Designing a nanobody against a ribosomal subunit interface protein

Our target is a ribosomal subunit interface protein from candidate phyla bacteria: MKINITANNIEVTEPLKAHIEERIHSLDKFLSKHDPDNVQTWVVVARTTNHHKHGDVYQAEINLRVGGDAFMAKAEGSDMRAVIDEVKDKVKAELIQHKDKNLRHSE

We start from this nanobody, numbered sequentially along its chain: DVQLVESGGGLVQPGGSLRLSCAASESIFKLSIMAWYRQGPGEQRELVAVIAENGGTNYADSVKGRFTISRDNAKNMVYLLMSNLRPEDTAVYYCNRLFREPWGQGTQVTVSS

A model of the two together, with the target as the first chain:
């Protein structure tokens, strides 16, 4: 699996990169029927300051392409690592739902 | 709030080129990641190219070496130069700031002989 990381207004430290990669690789078991070289994951992380209550907003988006299928999820919150976990879980749910949809259920 | 208007699509032959434009109604491009997405017939929308606030770019593997994203923050414009176009590039192309909803109407690109 190829993992691209793009960041805006946030430093991608080695611990943060390792966290992202570990969470993305936790999806491997849902992709085992695909050639790993045919899986591309694009993670975008950002920190923004809005006219909200006093604090930073962390954002993440995952764009996963496997074969001809594309999966996208996004999340935001007050903790970058928690936001990454949330968006990864959303993609996991989409992968599970897509797998179930592709199993023949016609009767 | 801010409207993003895509333009520059059309019908081209395989191997041809197009330049897409994205105009914002306000100066929102600063401090933002801008992106182009596309959605082909019967497909989900997919990320094609991004350009960070510092000008750094990244591309989907399917378009690397053929597409170039650029931005002009002073004019509130983002561009996608598409070259060596293939029928598989046929889609509605959308410009957006990452994490933003809603989407614009997009611009249709059709690559057909």
């Amino acid at each position: 699996m190829k993992i691209n990381i793009t960041a805006n207004n946030i430093e991608v430290t080695e611990p943060l990169k390792a966290h992202i990669e570990e969470r993305i690789h936790s999806l491997d078991k849902f992709l085992s029927k695909h050639d790993p070289d045919n899986v591309q994951t694009w993670v975008v992380v950002a920190r923004t300051t809005n006219h909200h209550k006093h604090g930073d907003v962390y954002q993440a988006e995952i764009n996963l392409r496997v074969g001809g299928d594309a999966f996208m999820a996004k999340a935001e919150g007050s903790d970058m690592r928690a936001v990454i976990d949330e968006v990864k879980d959303k993609v996991k749910a989409e992968l599970i739902q897509h797998k179930d949809k592709n199993l023949r259920h016609s009767e | 709030d801010v409207q993003l208007v895509e333009s520059g699509g059309g019908l081209v032959q395989p191997g041809g080129s197009l330049r897409l434009s994205c105009a914002a109604s306000e100066s929102i491009f600063k401090l933002s990641i801008m992106a182009w997405y596309r959605q082909g017939p019967g497909e989900q929308r997919e990320l094609v190219a991004v350009i960070a606030e510092n000008g750094g770019t990244n591309y989907a593997d399917s378009v690397k070496g053929r597409f170039t994203i650029s931005r002009d923050n002073a004019k509130n414009m983002v561009y996608l130069l598409m070259s060596n176009l293939r029928p598989e590039d046929t889609a509605v192309y959308y410009c957006n700031r990452l994490f933003r909803e809603p989407w614009g109407q997009g611009t249709q690109v059709t690559v057909s002989s």

Every structure and binding effect described here is computed, and none is measured.

We begin in the binder's CDR3 with E101Y, which is predicted to bind worse. E101 lies against the target's K74 and forms a salt bridge with it. Tyrosine gives up the negative charge, a plausible cost beside a lysine, and the model no longer places the binder reliably.

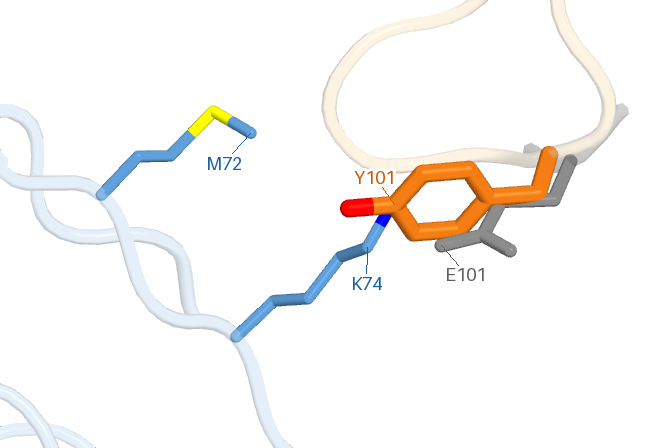
E101Y overlaid on the parent pose near target M72 and K74, with the old side chain gray, the new one orange and target residues blue. Throughout, dashed lines are the polar contacts of just the one model drawn; the text follows the consensus of the predictions, so the two can differ.

F99R, also in CDR3, is predicted to bind far worse. The phenylalanine covers target V44, A46, Q59, A60 and E61, a stretch of strand surface. Arginine might seem a partner for E61, but no dependable pose emerges, suggesting that nonpolar coverage matters more here.

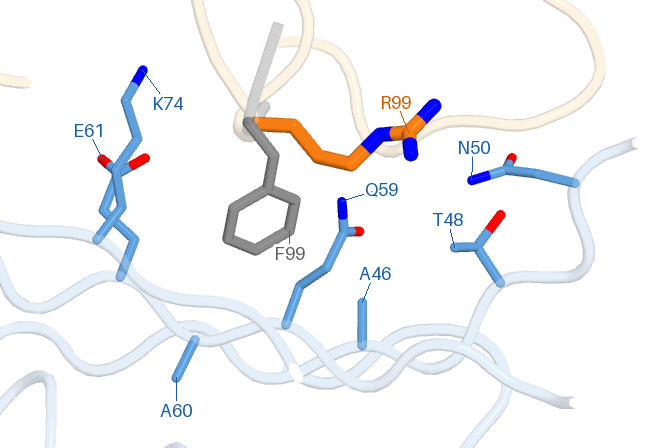
F99R overlaid on the parent pose, with target A46, Q59, E61 and K74.

Moving to CDR2, N58F is predicted to bind worse. The asparagine rests against target W42. A second aromatic ring could in principle stack there, yet the pose becomes uncertain, perhaps because the site suits something smaller and polar.

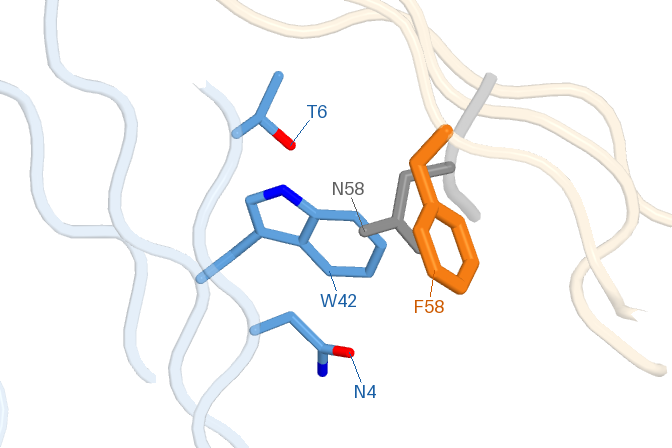
N58F with target N4, T6 and W42.

Next is A52L in CDR2, and this design is predicted to bind better. Alanine only grazes target A7, whereas leucine reaches T6 and N8, although the binder's V50 loses touch with T6. The longer side chain probably fills space that alanine leaves open. This design becomes the parent sequence.

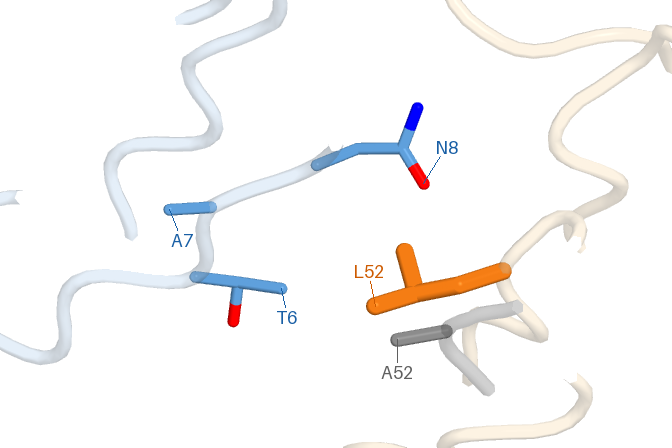
A52L with target T6, A7 and N8.

With L98Q in CDR3, the binder is predicted to bind far worse. In this parent, L98 sits against target V44. A polar amide is presumably a poor substitute beside that valine, and no convincing complex results.

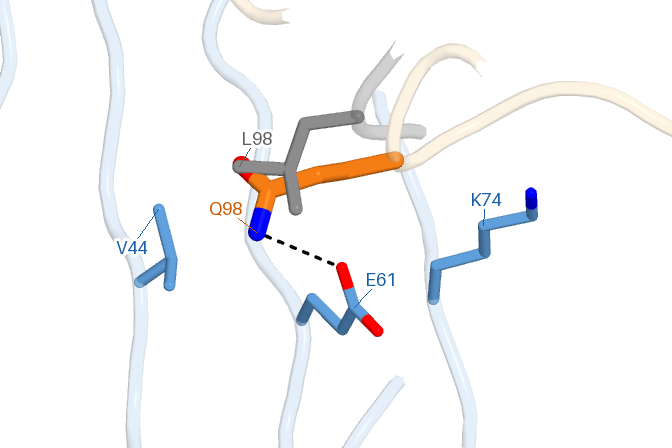
L98Q with target V44, E61 and K74.

The combination of V50P, L98V and F99P is predicted to bind far worse. In the parent, V50 in CDR2 meets target W42, L98 meets V44, and F99 spans A46 and Q59 through E61. The mutations shrink the CDR3 side chains and add prolines that constrain the backbone. The pose is unresolved, and we cannot single out a cause.

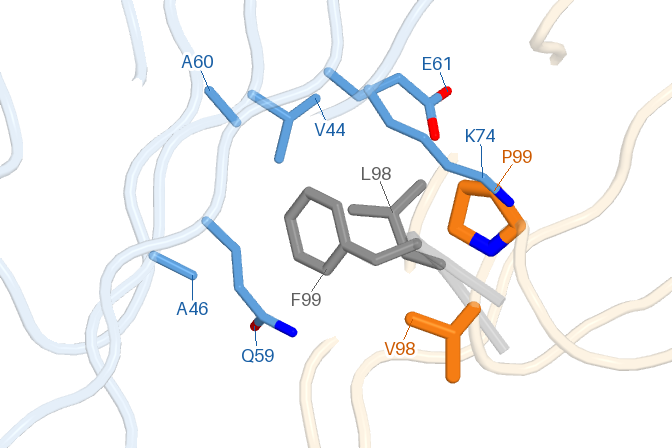
F99P and L98V overlaid on the parent pose, with target V44, A46, Q59 and E61.

E53S, in CDR2, is predicted to bind worse. Both glutamate and serine make only marginal contact with target N8, so the contacts do not explain the difference.

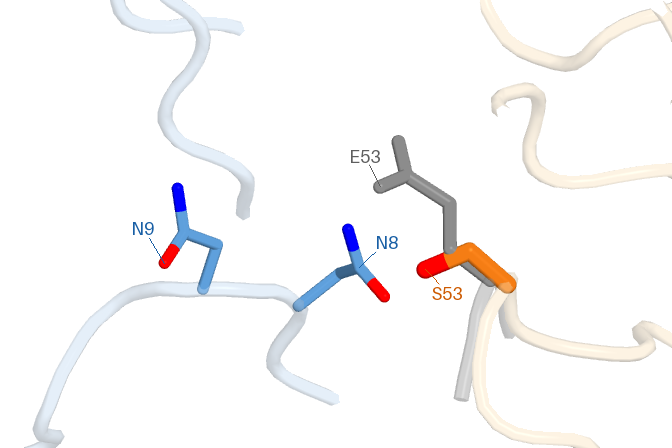
E53S with target N8 and N9.

Now take N58M, Y59F and F99I together: the design is predicted to bind far worse. The binder's N58 hydrogen bonds to target T6 and rests on W42, its Y59 skims W42, and its F99 covers the surface around target A46 and E61. Methionine cannot reproduce the amide's hydrogen bonding, and isoleucine lacks the flat ring. Either might contribute to the uncertain placement.

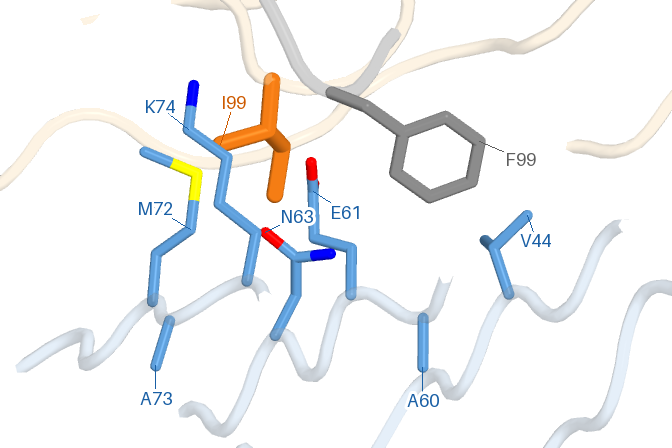
F99I overlaid on the parent pose, with target V44, E61, M72 and K74.

F99D on its own is predicted to bind far worse. A short, negative side chain replaces the ring lying on target A46, Q59, A60 and E61, and the model finds no trustworthy pose. Since both charges fare poorly here, losing the ring is the likely common problem.

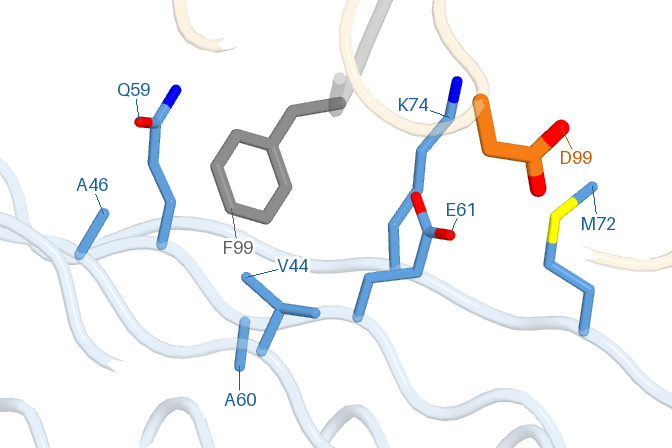
F99D overlaid on the parent pose, with target A46, Q59, A60 and E61.

We now pair L31D and I33Y in CDR1 with Y59F in CDR2, and the result is predicted to bind better. L31 has no consistent partner, while D31 brushes target T48. I33 contacts target N8; Y33 keeps that contact, extends across V44 and A46, and hydrogen bonds to E61. The binder's F59 skims W42 much as tyrosine does.

The neighbors adjust too. The binder's L98 leaves target V44 for Q59, and F99 leaves target A46 and A60. L52 gains target A7, and framework Q44 hydrogen bonds to the backbone of target A70. Y33 shows the clearest new contacts, but this design cannot divide the credit. All three mutations enter the parent sequence.

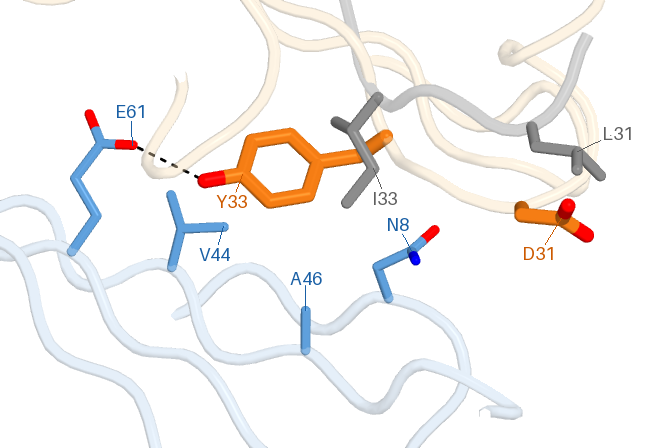
I33Y and L31D with target N8, V44, A46 and E61.

For the binder's F59V, we see about the same predicted binding. Valine, like phenylalanine, only just reaches target W42. The binder's Q44 loses its contact with target A70, and N58 a hydrogen bond to target N4, at no evident cost. The parent sequence keeps F59.

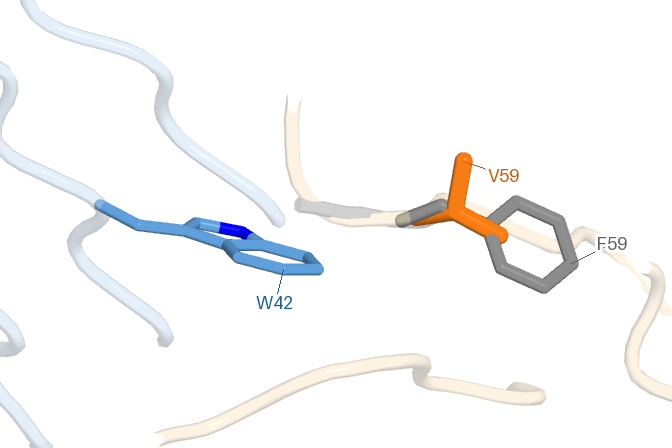
F59V with target W42.

F59R is predicted to bind about as well as the parent sequence. Arginine also stays at the fringe of target W42. This binder position accepts aromatic, branched and charged side chains, probably because it is peripheral. Again, we keep F59.

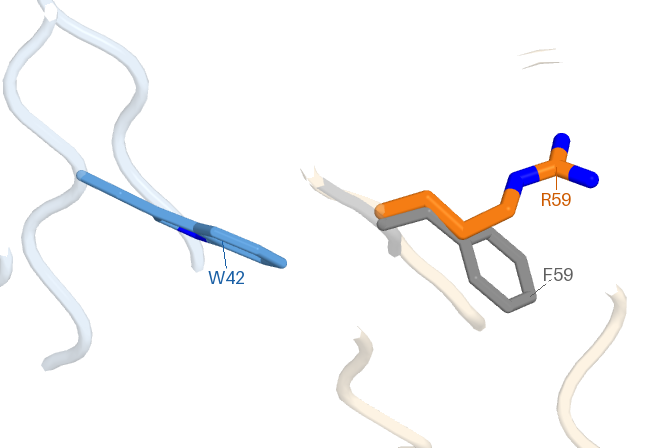
F59R with target W42.

Back in CDR3, L98R is predicted to bind far worse. L98 now lies against target Q59, E61 and K74. Arginine could pair with the glutamate, but its length and its charge near the lysine may get in the way, and the binder has no reliable placement.

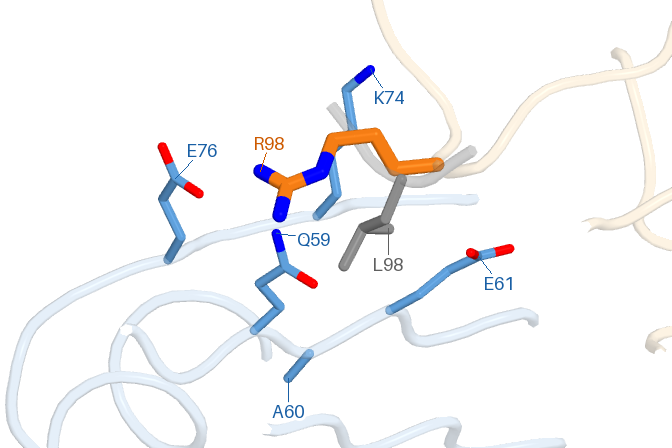
L98R overlaid on the parent pose, with target Q59, E61, K74 and E76.

In CDR1, D31S is predicted to bind worse. Aspartate lightly touches target T48, and serine lightly touches T48 and T49. These contacts offer no clear explanation, though the negative charge may suit the target's nearby loop, which is rich in histidine and carries a lysine.

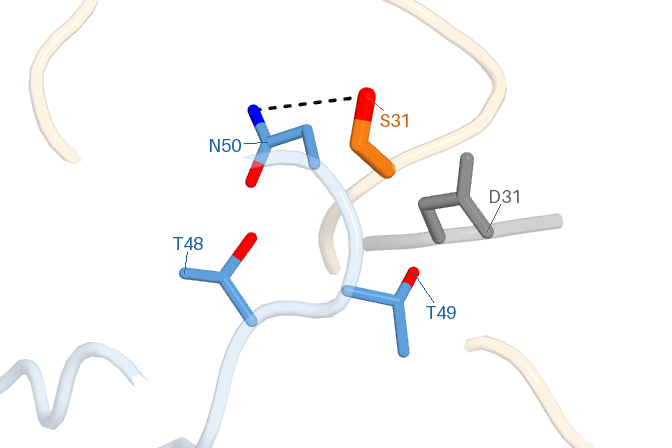
D31S with target T48, T49 and N50.

When we make V50S in CDR2, the design is predicted to bind far worse. Valine provides a compact nonpolar surface against target W42. Serine is smaller and polar, so it probably covers the tryptophan poorly, and the pose becomes doubtful.

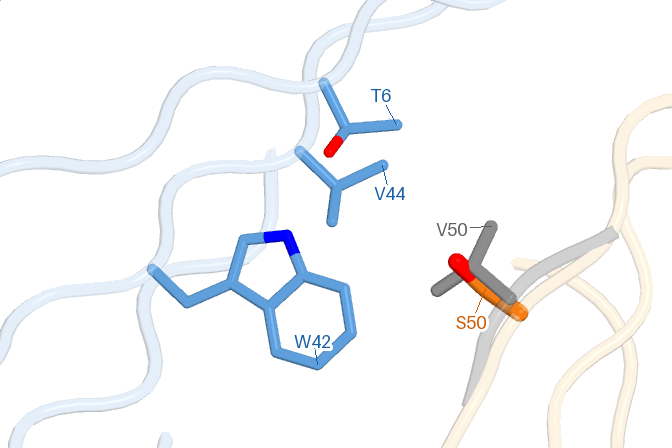
V50S overlaid on the parent pose, with target T6, W42 and V44.

Together, V50A, F99L and E101K are predicted to bind far worse. Here the binder adopts a different pose. Its position 50 leaves target W42 and merely grazes N63 and M72. Position 99 moves from target K74 to A46, Q59 and E61, with a backbone hydrogen bond to N8. Position 101, now positive, goes from the edge of target K74 to T48. The new contacts apparently fail to replace the old arrangement, and no single mutation can be blamed.

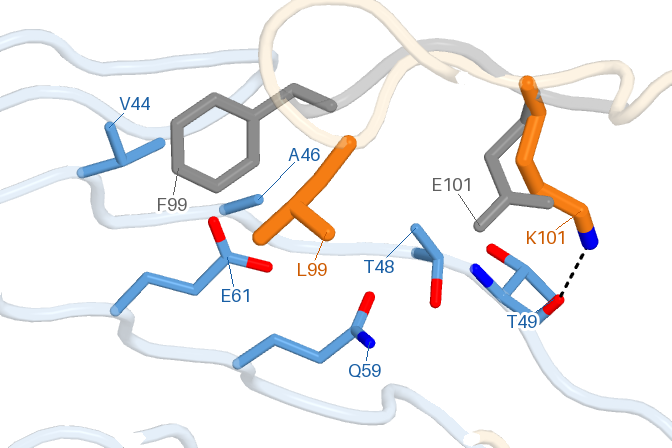
F99L and E101K, with the old binder overlaid on the new pose, near target A46, T48, Q59 and E61.

We return to L98Q, and on the current parent sequence it is predicted to bind better. Leucine lies against target Q59, E61 and K74, whereas glutamine hydrogen bonds to target Q59, with a backbone hydrogen bond as well. Y33 also gains a hydrogen bond to that residue, while the binder's D31 settles against target T48 and its D61 against K2. In exchange, the binder's E53 gives up contacts with target N8, and Q44 its hydrogen bond to A70.

Why the reversal? In the earlier design, glutamine replaced a leucine touching target V44. Now Y33 covers that valine and position 98 faces polar neighbors, which plausibly suit a neutral amide. We carry this mutation forward.

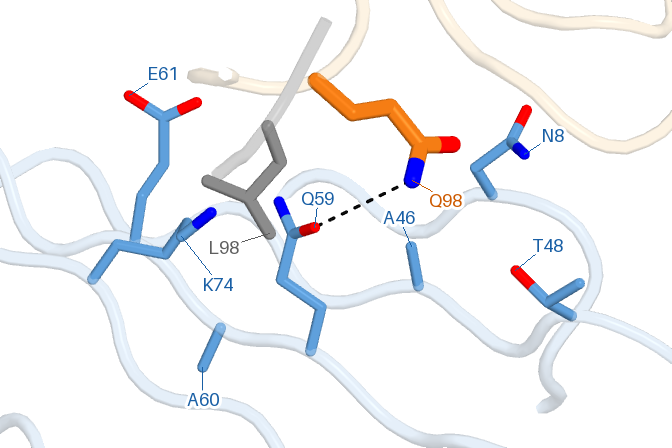
L98Q with target Q59, E61 and K74.

Y33S, in CDR1, is predicted to bind far worse. The tyrosine contacts target N8, V44 and A46 and hydrogen bonds to Q59 and E61. Serine keeps a hydroxyl but lacks the ring and the reach, and no dependable pose remains. This mutation isolates position 33 and supports a central role for the tyrosine.

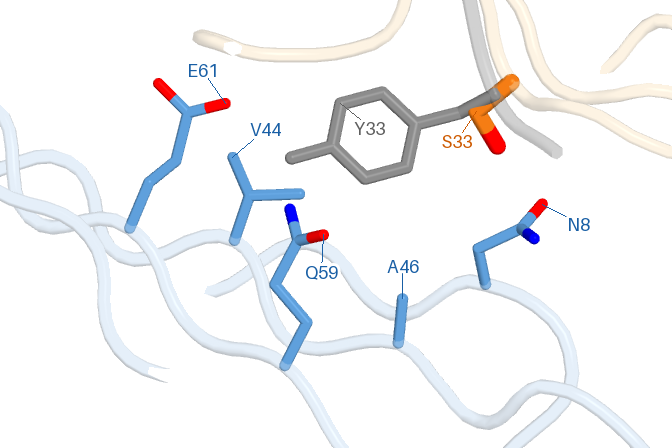
Y33S overlaid on the parent pose, with target N8, V44, A46, Q59 and E61.

The best design carries L31D, I33Y, A52L, Y59F and L98Q, has a confidently modelled interface, and is predicted to bind far better than the start: DVQLVESGGGLVQPGGSLRLSCAASESIFKDSYMAWYRQGPGEQRELVAVILENGGTNFADSVKGRFTISRDNAKNMVYLLMSNLRPEDTAVYYCNRQFREPWGQGTQVTVSS

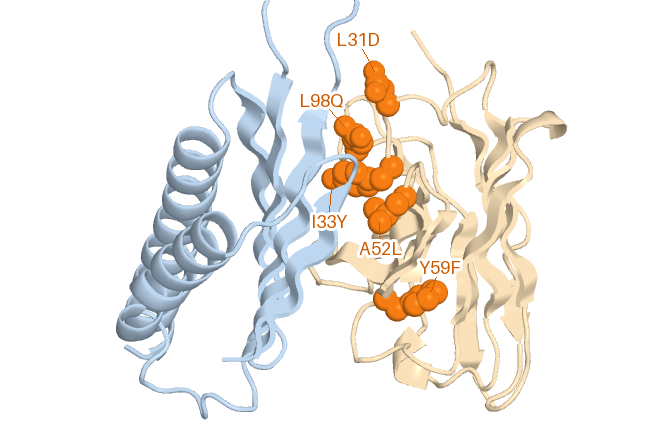
The final complex, with the target pale blue, the binder pale orange and the mutated side chains as orange spheres.

So what does this target want? The predictions favor nonpolar coverage of its strands, edged with hydrogen bonds. On the binder, that means tyrosine at 33, covering target V44 and A46 and reaching Q59 and E61. It means valine at 50 and asparagine at 58 against target W42, and leucine at 52 along T6 through N8. Phenylalanine is favored at 99, where it ends up on target E61 and M72 through K74. Glutamine at 98 is favored only in the later background, with Y33 present.

The binder's framework contributes too, although no design tests it: Y37 hydrogen bonds to target E61, L47 contacts W42 and N63, and E46 and D61 form salt bridges with target R65 and K2, respectively.

The predictions also favor keeping the binder's acidic D31, E53 and E101, while its position 59 is tolerant. They argue against serine at 33 or 50, phenylalanine at 58, arginine at 98 and either charge at 99. And as position 98 shows, the side chain they favor can change when its neighbors do.